# Side-chain changes in a nanobody designed against a HIRAN domain-containing protein

The target is a HIRAN domain-containing protein from Micrococcaceae.

Target sequence: MKSYRAGYVSAESAKEHLVPGPDGRPPLRLVSSNNGLDLALPSGQLVDYKTLALRHFSIFAFRVVGTGYYDDEDKPRRFRNGQRLGILREPGNEYDPNAVALTAGRPAAKIGYVNKQRAKWVAEMLDSGQELSAIVIQTKSSPRALITTPEMLEYLQRD

Starting nanobody, numbered sequentially along the chain like the target: QVQLVESGGGSVQAGGSLRLSCAASGSIDGISDVGWYRQAPGKQRELVAAIFSEGMTLYADFVKGRFTISRDNAKNTVYLQMNSLKPEDTAVYYCKAFQDYEDSEDFFRSYWGQGTQVTVSS

Predicted starting complex, target first:
């Protein structure tokens, strides 16, 4: 992000703020904001999801793609921030062997996919046996989700 | 693919020093940031230090000032110099490397090494 965004640390300085504490966890919490859910430092400043250091803590954001294809024409799906998403690996997908589908609802129904740019890495983590959890973080225009380990998600959602 | 091999672990008395190495081999084009992690018995694996392709570093609070991460791009090797070692530094140390495709942080893989044991006696 090159332009000024109020409340966010700069991309260059963000690494300086992400000093792991005694438990090895970054000093971050999920908070509500005008854009949905953001990562906040103890100071209240926000950390952009594209910050490179986040991947050392297994914290990733991605666009949920293909959502219009799975919408019911009479009842368009509405995403809410904090909504848990199911994760379904599709190694036999005819369009992309790295495809990772996302599900929601009861019974679980496919609602979209992890965007192609992120899908390869997520597929590799899932295929290696890593358990992952996903939640919706942004609902305006194009939905975005955060994916991380279950333990990190519980930590980020702490009071 | 990429293979990471840690070395330089061993036993040392408290106050001593060790230098860990993480050598990358294979299809290493696009290797970017590298982190050192450690796992003590009964504990979760935790970040110790990371070095980014532009040379910036990140250190966990518990090791800042005692450890230094560095990189030799000609040897495709990342080092962790560990000084003033304490018994609580006893753990298996792992390196993790990220590999970016097309110089994009959005397209990457990651790799773990096998780990190297560090034991610090009082």
């Amino acid at each position: 992000m090159k332009s000024y965004r109020a409340g966010y640390v700069s991309a260059e300085s963000a690494k300086e703020h992400l000093v792991p504490g005694p438990d090895g966890r970054p000093p971050l919490r999920l908070v509500s904001s005008n854009n949905g859910l953001d990562l906040a430092l103890p100071s209240g400043q926000l950390v952009d999801y594209k910050t490179l250091a986040l991947r050392h803590f297994s914290i990733f954001a991605f666009r949920v793609v293909g959502t219009g294809y799975y919408d019911d024409e009479d009842k368009p799906r509405r995403f809410r921030n904090g909504q848990r998403l199911g994760i379904l690996r599709e190694p036999g997908n005819e369009y992309d062997p790295n495809a990772v589908a996302l599900t929601a609802g009861r019974p679980a129904a496919k609602i979209g996919y992890v965007n192609k740019q992120r899908a390869k890495w997520v597929a590799e983590m899932l295929d290696s046996g890593q358990e992952l959890s996903a939640i919706v973080i942004q609902t305006k225009s194009s939905p975005r989700a955060l994916i991380t380990t279950p333990e990190m998600l519980e930590y980020l959602q702490r009071d | 693919q990429v293979q990471l091999v840690e070395s330089g672990g061993g036993s040392v008395q408290a106050g001593g020093s060790l230098r860990l190495s993480c050598a990358a081999s294979g299809s290493i084009d696009g290797i970017s940031d590298v982190g050192w992690y450690r796992q003590a018995p009964g504990k979760q694996r935790e970040l110790v230090a990371a070095i980014f392709s532009e040379g910036m570093t990140l250190y966990a609070d518990f090791v800042k000032g005692r450890f230094t991460i560095s990189r030799d791009n000609a040897k495709n090797t990342v080092y962790l110099q560990m000084n003033s070692l304490k018994p609580e530094d006893t753990a298996v140390y792992y390196c993790k490397a990220f590999q970016d495709y097309e110089d994009s942080e959005d397209f990457f893989r990651s790799y773990w090494g096998q780990g190297t044991q560090v034991t610090v006696s009082s």

All structures and effects on binding described here are computed predictions, and none has been measured.

## CDR2 and the middle of CDR3

The first mutant, G55->N, is predicted to be tolerated, with no real gain, so the starting design remains the baseline, the best design so far and the parent of the next mutant. Neither glycine nor asparagine at this CDR2 position holds a lasting contact with the target. Nearby, binder L58 comes to rest against target L18 and F57, without apparent benefit.

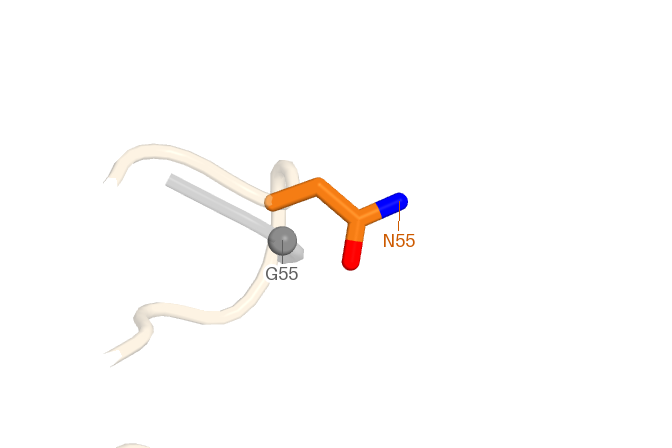
The G55->N site, with no target residue near enough to draw; in the close-ups, old side chains are gray, new ones orange and target residues blue. The close-ups each come from a single predicted structure, whose polar contacts are dashed; only those that persist from model to model count as bonds in the text.

E105->P, in CDR3, is favored by the calculation and enters the baseline. The glutamate only grazes target R55 and R118, and the proline brushes the same pair and target L52, while binder L58 gains a contact with target F57. Because proline restricts the backbone, the benefit may come from the shape of the loop more than from direct contact.

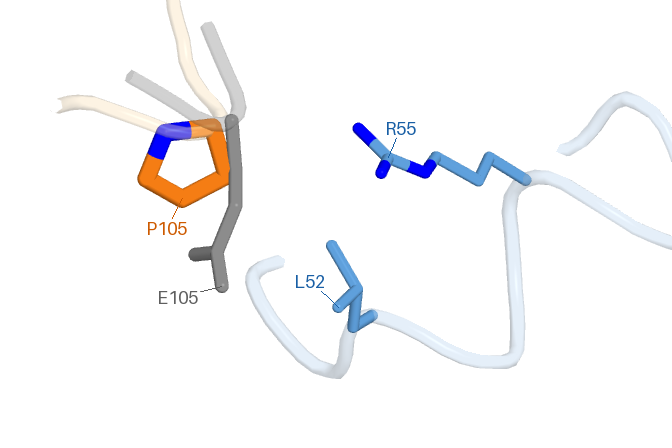
E105->P, shown with target L52 and R55.

For the adjacent change, D106->F, the predicted effect is neutral, and the aspartate stays. A salt bridge to target R118 gives way to packing of the phenyl ring against target K50 and R118, and binder L58 leaves target F57. The long side chains of lysine and arginine can accommodate a ring as well as an acid, so one interaction plausibly compensates for the other.

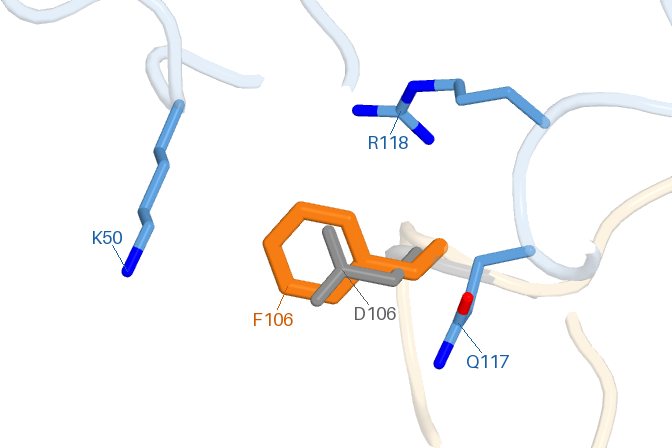
D106->F, shown with target K50, Q117 and R118.

## Around target H56

G35->T, in CDR1, is strongly disfavored by the calculation. The glycine lies in marginal contact with target H56, and the threonine mutant cannot be placed reliably on the target. A branched side chain may crowd the histidine, which hydrogen-bonds to binder D33 and Y37 in the starting complex.

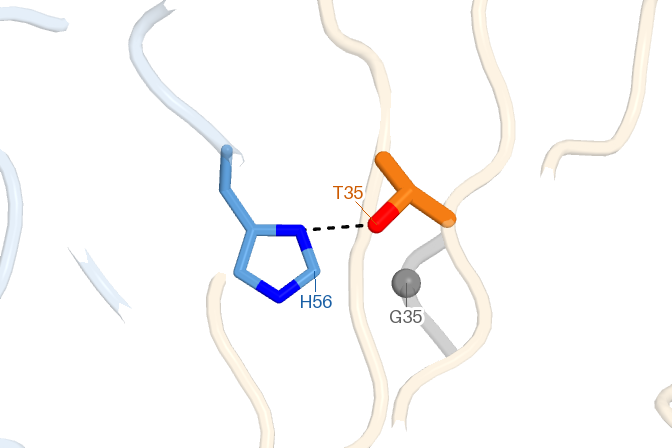
G35->T beside target H56.

F98->Y is predicted to be very damaging on this baseline. The CDR3 phenylalanine lies against target R55 and H56, whereas the tyrosine mutant yields no trustworthy complex. The added hydroxyl needs both room and a polar partner and may be awkward to accommodate here, although no dependable contacts are available to show this.

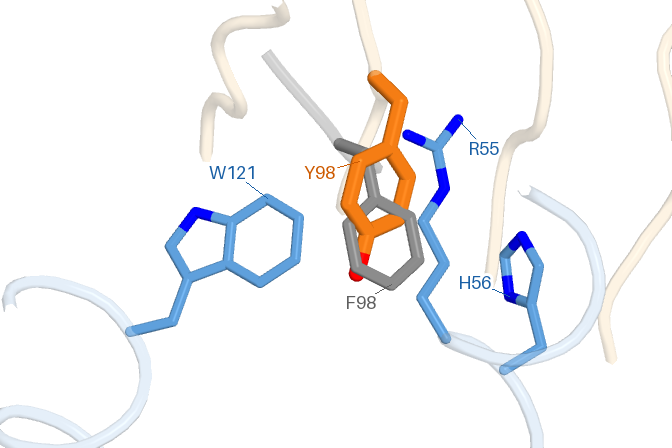
F98->Y, shown with target R55, H56 and W121.

With A50->H, in CDR2, the predicted effect is strongly negative. The alanine methyl sits directly against target H56, and the binding geometry becomes uncertain once an imidazole replaces it. As at binder position 35, the likely difficulty is a lack of space.

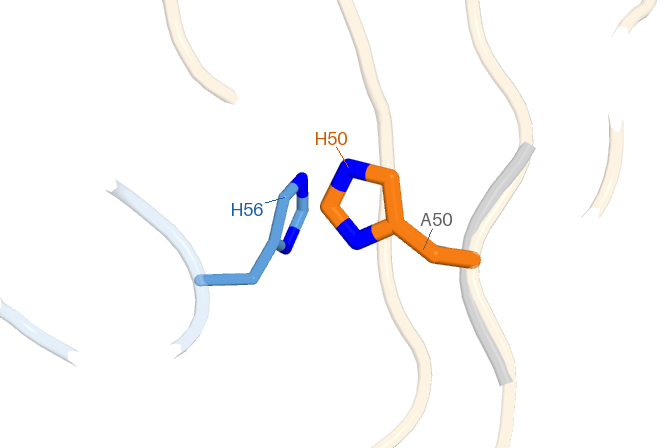
A50->H beside target H56, with the mutant laid onto the baseline's pose.

## Contacts with target Q117 and K15

The calculation disfavors F107->Q in CDR3. Glutamine packs against target Q117 just as phenylalanine does. Elsewhere, binder D106 gains a backbone hydrogen bond with target R118 and binder F108 gains packing against target R55, while binder L58 loses target F57. This mixed exchange does not clearly explain the decline.

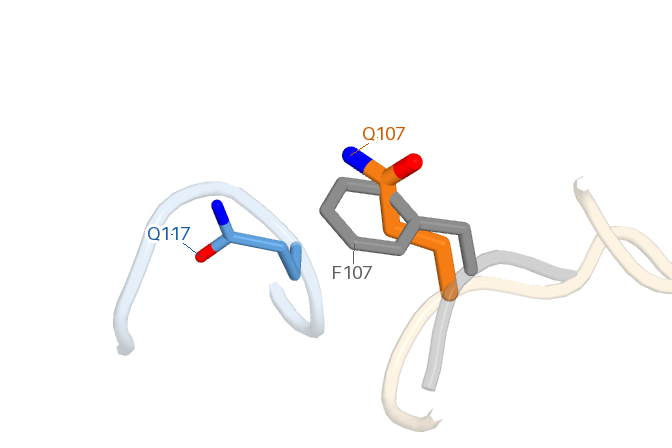
F107->Q beside target Q117.

M56->S, in CDR2, is predicted to be highly advantageous and joins P105 in the baseline. Methionine touches both K15 and E16 on a target helix, whereas serine touches only K15, and the contact between binder L58 and target F57 disappears. Additional packing therefore cannot account for the gain. One reading is that a small polar residue suits this charged surface better than a long, flexible, hydrophobic one.

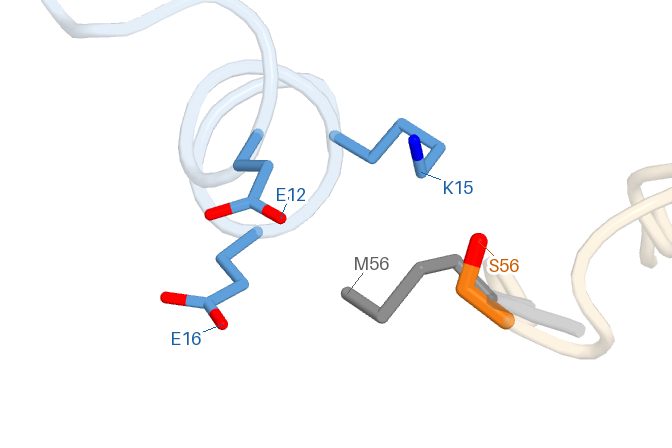
M56->S, shown with target E12, K15 and E16.

## Target R55 and CDR1

The predicted effect of D100->A is negative. The CDR3 aspartate forms a salt bridge with target R55, while alanine makes no persistent contact. The salt bridges from binder D106 to target R118 and from binder R109 to target E124 also vanish, as does the packing of binder F52 against target L52. A new hydrogen bond from binder S32 to target R55 and a contact between binder L58 and target V19 appear insufficient compensation, suggesting that the aspartate helps to position CDR3 as a whole.

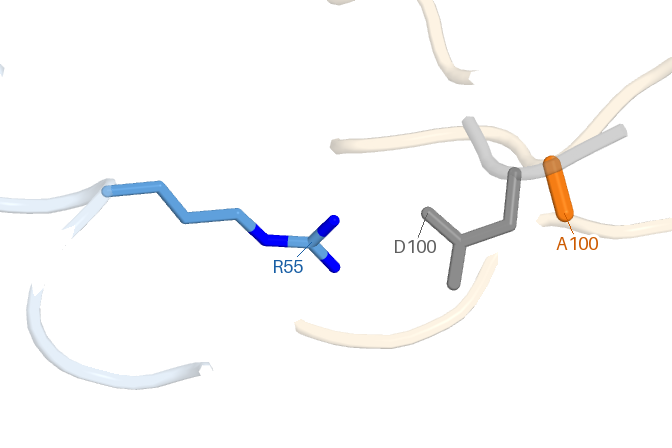
D100->A beside target R55.

D29->S, in CDR1, leaves predicted binding essentially unchanged and is not carried forward. Neither residue engages the target steadily. The comparison with binder D100 suggests that an acid's value here depends more on having a specific partner than on its contribution to net charge.

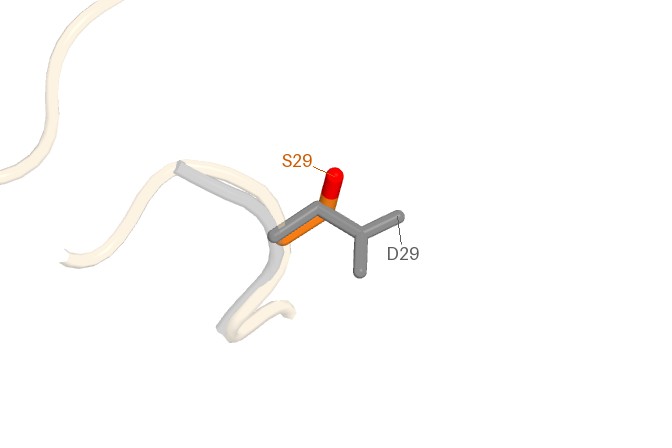
The D29->S site, with no target residue within drawing distance.

S32->W is disfavored by the calculation. In the baseline this CDR1 serine just reaches target R55, and tryptophan, despite its size, finds no stable contact at all. An indole can stack on arginine, but only in a suitable orientation, which this position apparently does not offer.

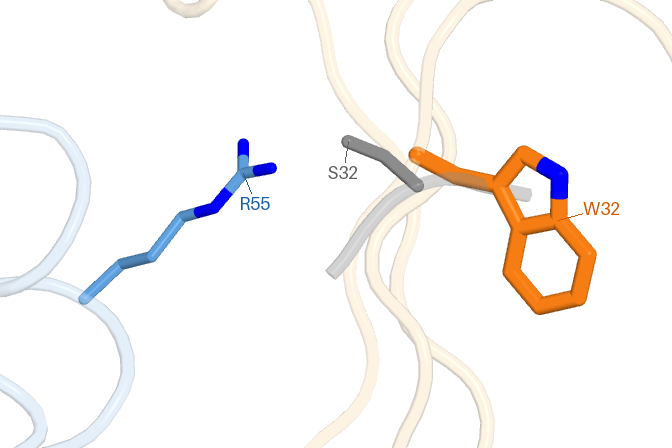
S32->W beside target R55.

## Aromatic residues of CDR2 and CDR3

F108->E is predicted to be severely damaging. The phenylalanine nestles among target R55, F60 and W121, and with glutamate the calculation settles on no reliable arrangement of the two proteins. Although an arginine is close by, the site is largely aromatic, and a carboxylate would probably sacrifice that packing while paying to shed its water.

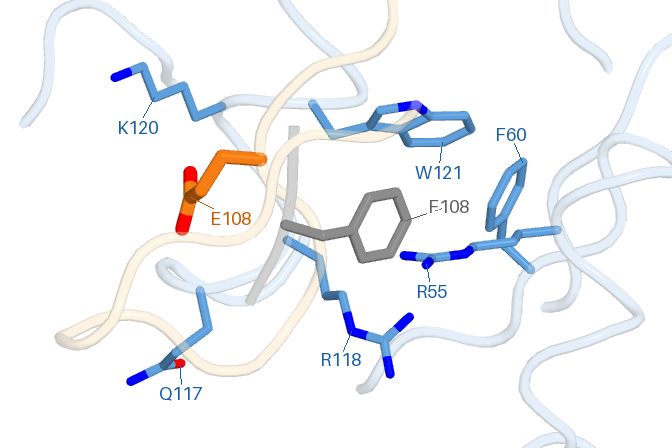
F108->E, shown with target R55, F60, Q117, R118, K120 and W121.

F52->Q has a large negative predicted effect. This CDR2 ring spans target K15, L52, A53 and H56, linking separate helical segments, and the glutamine mutant has no well-defined docking position. A flexible amide is presumably a poor substitute for so broad a nonpolar surface.

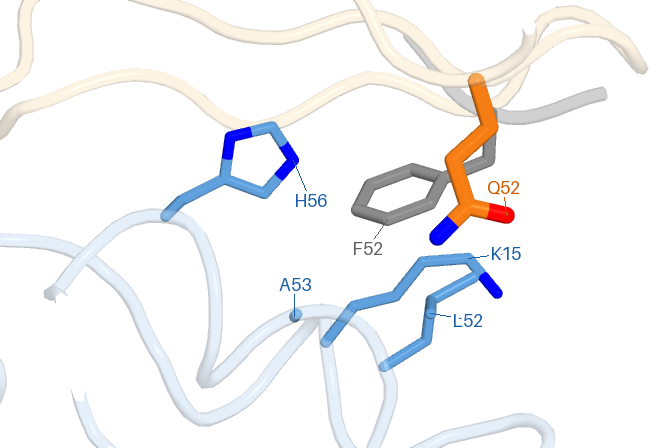
F52->Q, shown with target K15, L52, A53 and H56.

F107->D is predicted to be tolerated but no better, and the baseline keeps its phenylalanine. Aspartate preserves the contact with target Q117, and binder framework residue E46 picks up target G24. A ring thus seems dispensable at binder position 107, so its loss alone cannot explain the glutamine result, which belongs to an earlier baseline.

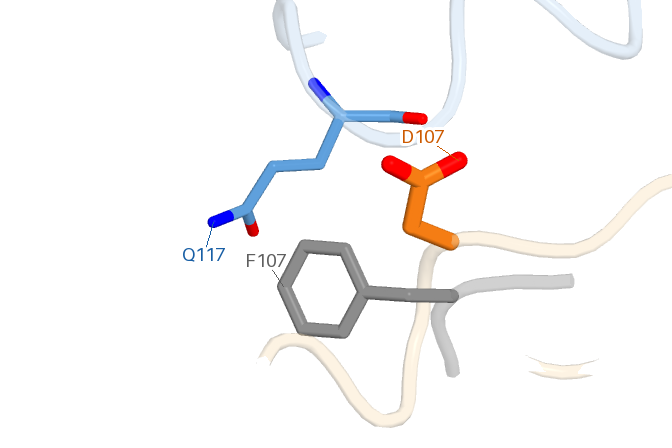
F107->D beside target Q117.

F98->Y, now made on the baseline containing S56, is again disfavored, though less severely. This time the complex can be interpreted: tyrosine retains the packing against target R55 and H56 and adds a hydrogen bond to the R55 backbone. The bond may fail to repay the cost of removing the hydroxyl from water, a common reason why an extra polar contact brings no advantage.

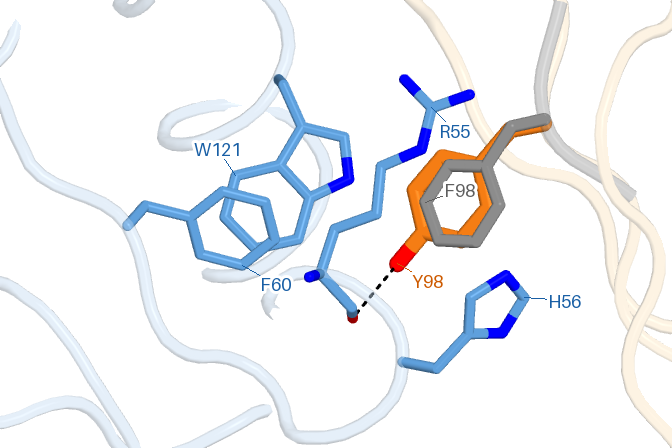
F98->Y, shown with target R55, H56, F60 and W121.

## Along CDR3 and its neighboring loops

The combination D103->G + S104->K + D106->F + F107->Y is favored by the calculation, and all four changes pass into the baseline. Binder positions 103 and 104 have no lasting target contact before or after. Binder F106 trades the aspartate's salt bridge with target R118 for packing against target K50, L52, F60 and R118. Binder Y107 gives up target Q117, hydrogen-bonds to target N98 and leans on target K120.

The rest of the interface also adjusts. Binder S32 gains a hydrogen bond to target R55, and binder E46 and L58 meet target G24 and V19, respectively. Binder L47 and A50 lose target H56, and binder F52 loses target L52. Since D106->F alone is neutral on an earlier baseline, its wider reach here may reflect a rearranged loop, but the gain cannot be assigned to any one change.

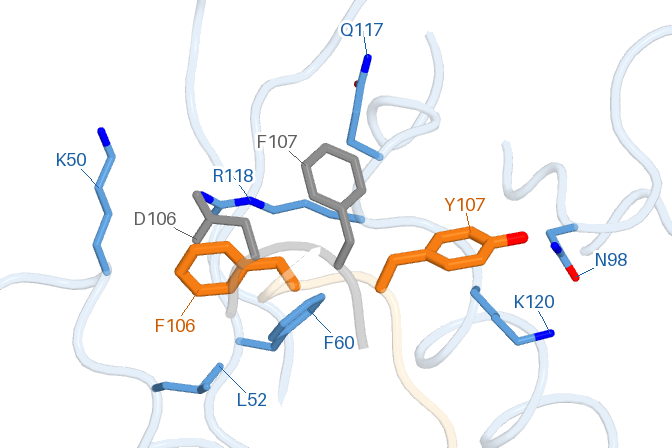
D106->F + F107->Y, shown with target K50, L52, F60, N98, Q117, R118 and K120.

The calculation strongly disfavors F98->L. In the current baseline the ring contacts target R55, H56 and W121, and leucine leaves the complex without a dependable model. Leucine is hydrophobic but branched and smaller, so the position appears to need the flat shape of phenylalanine as well as its nonpolar character.

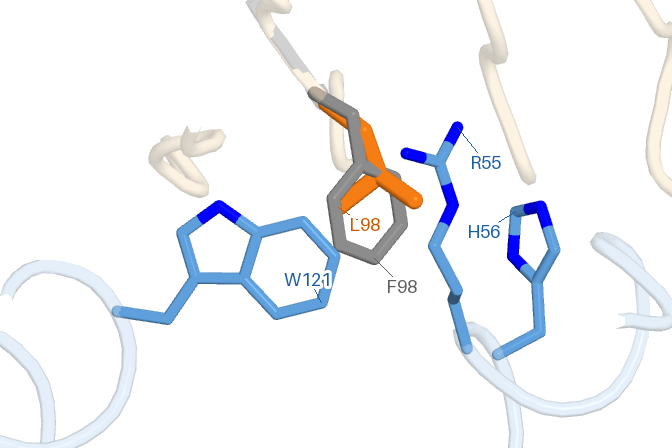
F98->L, shown with target R55, H56 and W121.

For V34->T + L58->Y + F98->Y + D100->W, the predicted effect is strongly negative. In the baseline, binder V34 skims target H56 and binder L58 rests on target L18 and V19. Binder F98 packs against target R55, H56 and W121, and binder D100 pairs with target R55. The mutant cannot be positioned with confidence. It repeats the disfavored tyrosine and removes an apparently useful acid, both plausible causes, but their effects cannot be separated from those of the other changes.

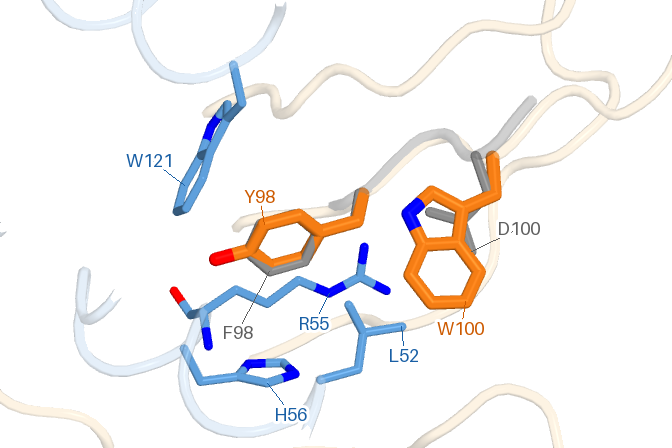
F98->Y + D100->W, with the mutant laid onto the baseline's pose beside target L52, R55, H56 and W121.

## The interface as a whole

The best design carries M56->S + D103->G + S104->K + E105->P + D106->F + F107->Y. The calculation strongly favors it over the starting nanobody, and its interface is modelled with confidence.

Final sequence: QVQLVESGGGSVQAGGSLRLSCAASGSIDGISDVGWYRQAPGKQRELVAAIFSEGSTLYADFVKGRFTISRDNAKNTVYLQMNSLKPEDTAVYYCKAFQDYEGKPFYFRSYWGQGTQVTVSS

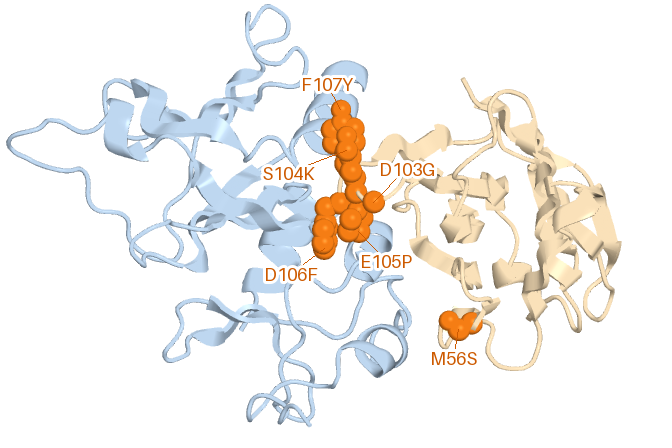
The whole final complex, with the target in pale blue, the binder in pale orange and side chains that differ from the start as orange spheres.

The predictions favor a binder that surrounds the helical target residues R55 and H56, together with nearby F60 and W121, with aromatic side chains. Phenylalanines at binder positions 52, 98 and 108 appear to carry this interface, and every replacement tried is disfavored, including tyrosine and leucine at 98. Aspartate is preferred to alanine at binder position 100, opposite target R55. Binder D33, Y37, E54 and R109 supply further polar contacts in the model, although no mutant tests them.

Around this core, the predictions favor small residues at binder positions 35 and 50, serine over methionine at 56, and proline at 105. Binder G103, K104, F106 and Y107 are supported only as a group, while positions 29 and 55 are indifferent to the changes tried. The calculations argue against adding bulk beside target H56, placing tryptophan at binder position 32, removing the acid at 100, or exchanging the central rings for polar or charged side chains.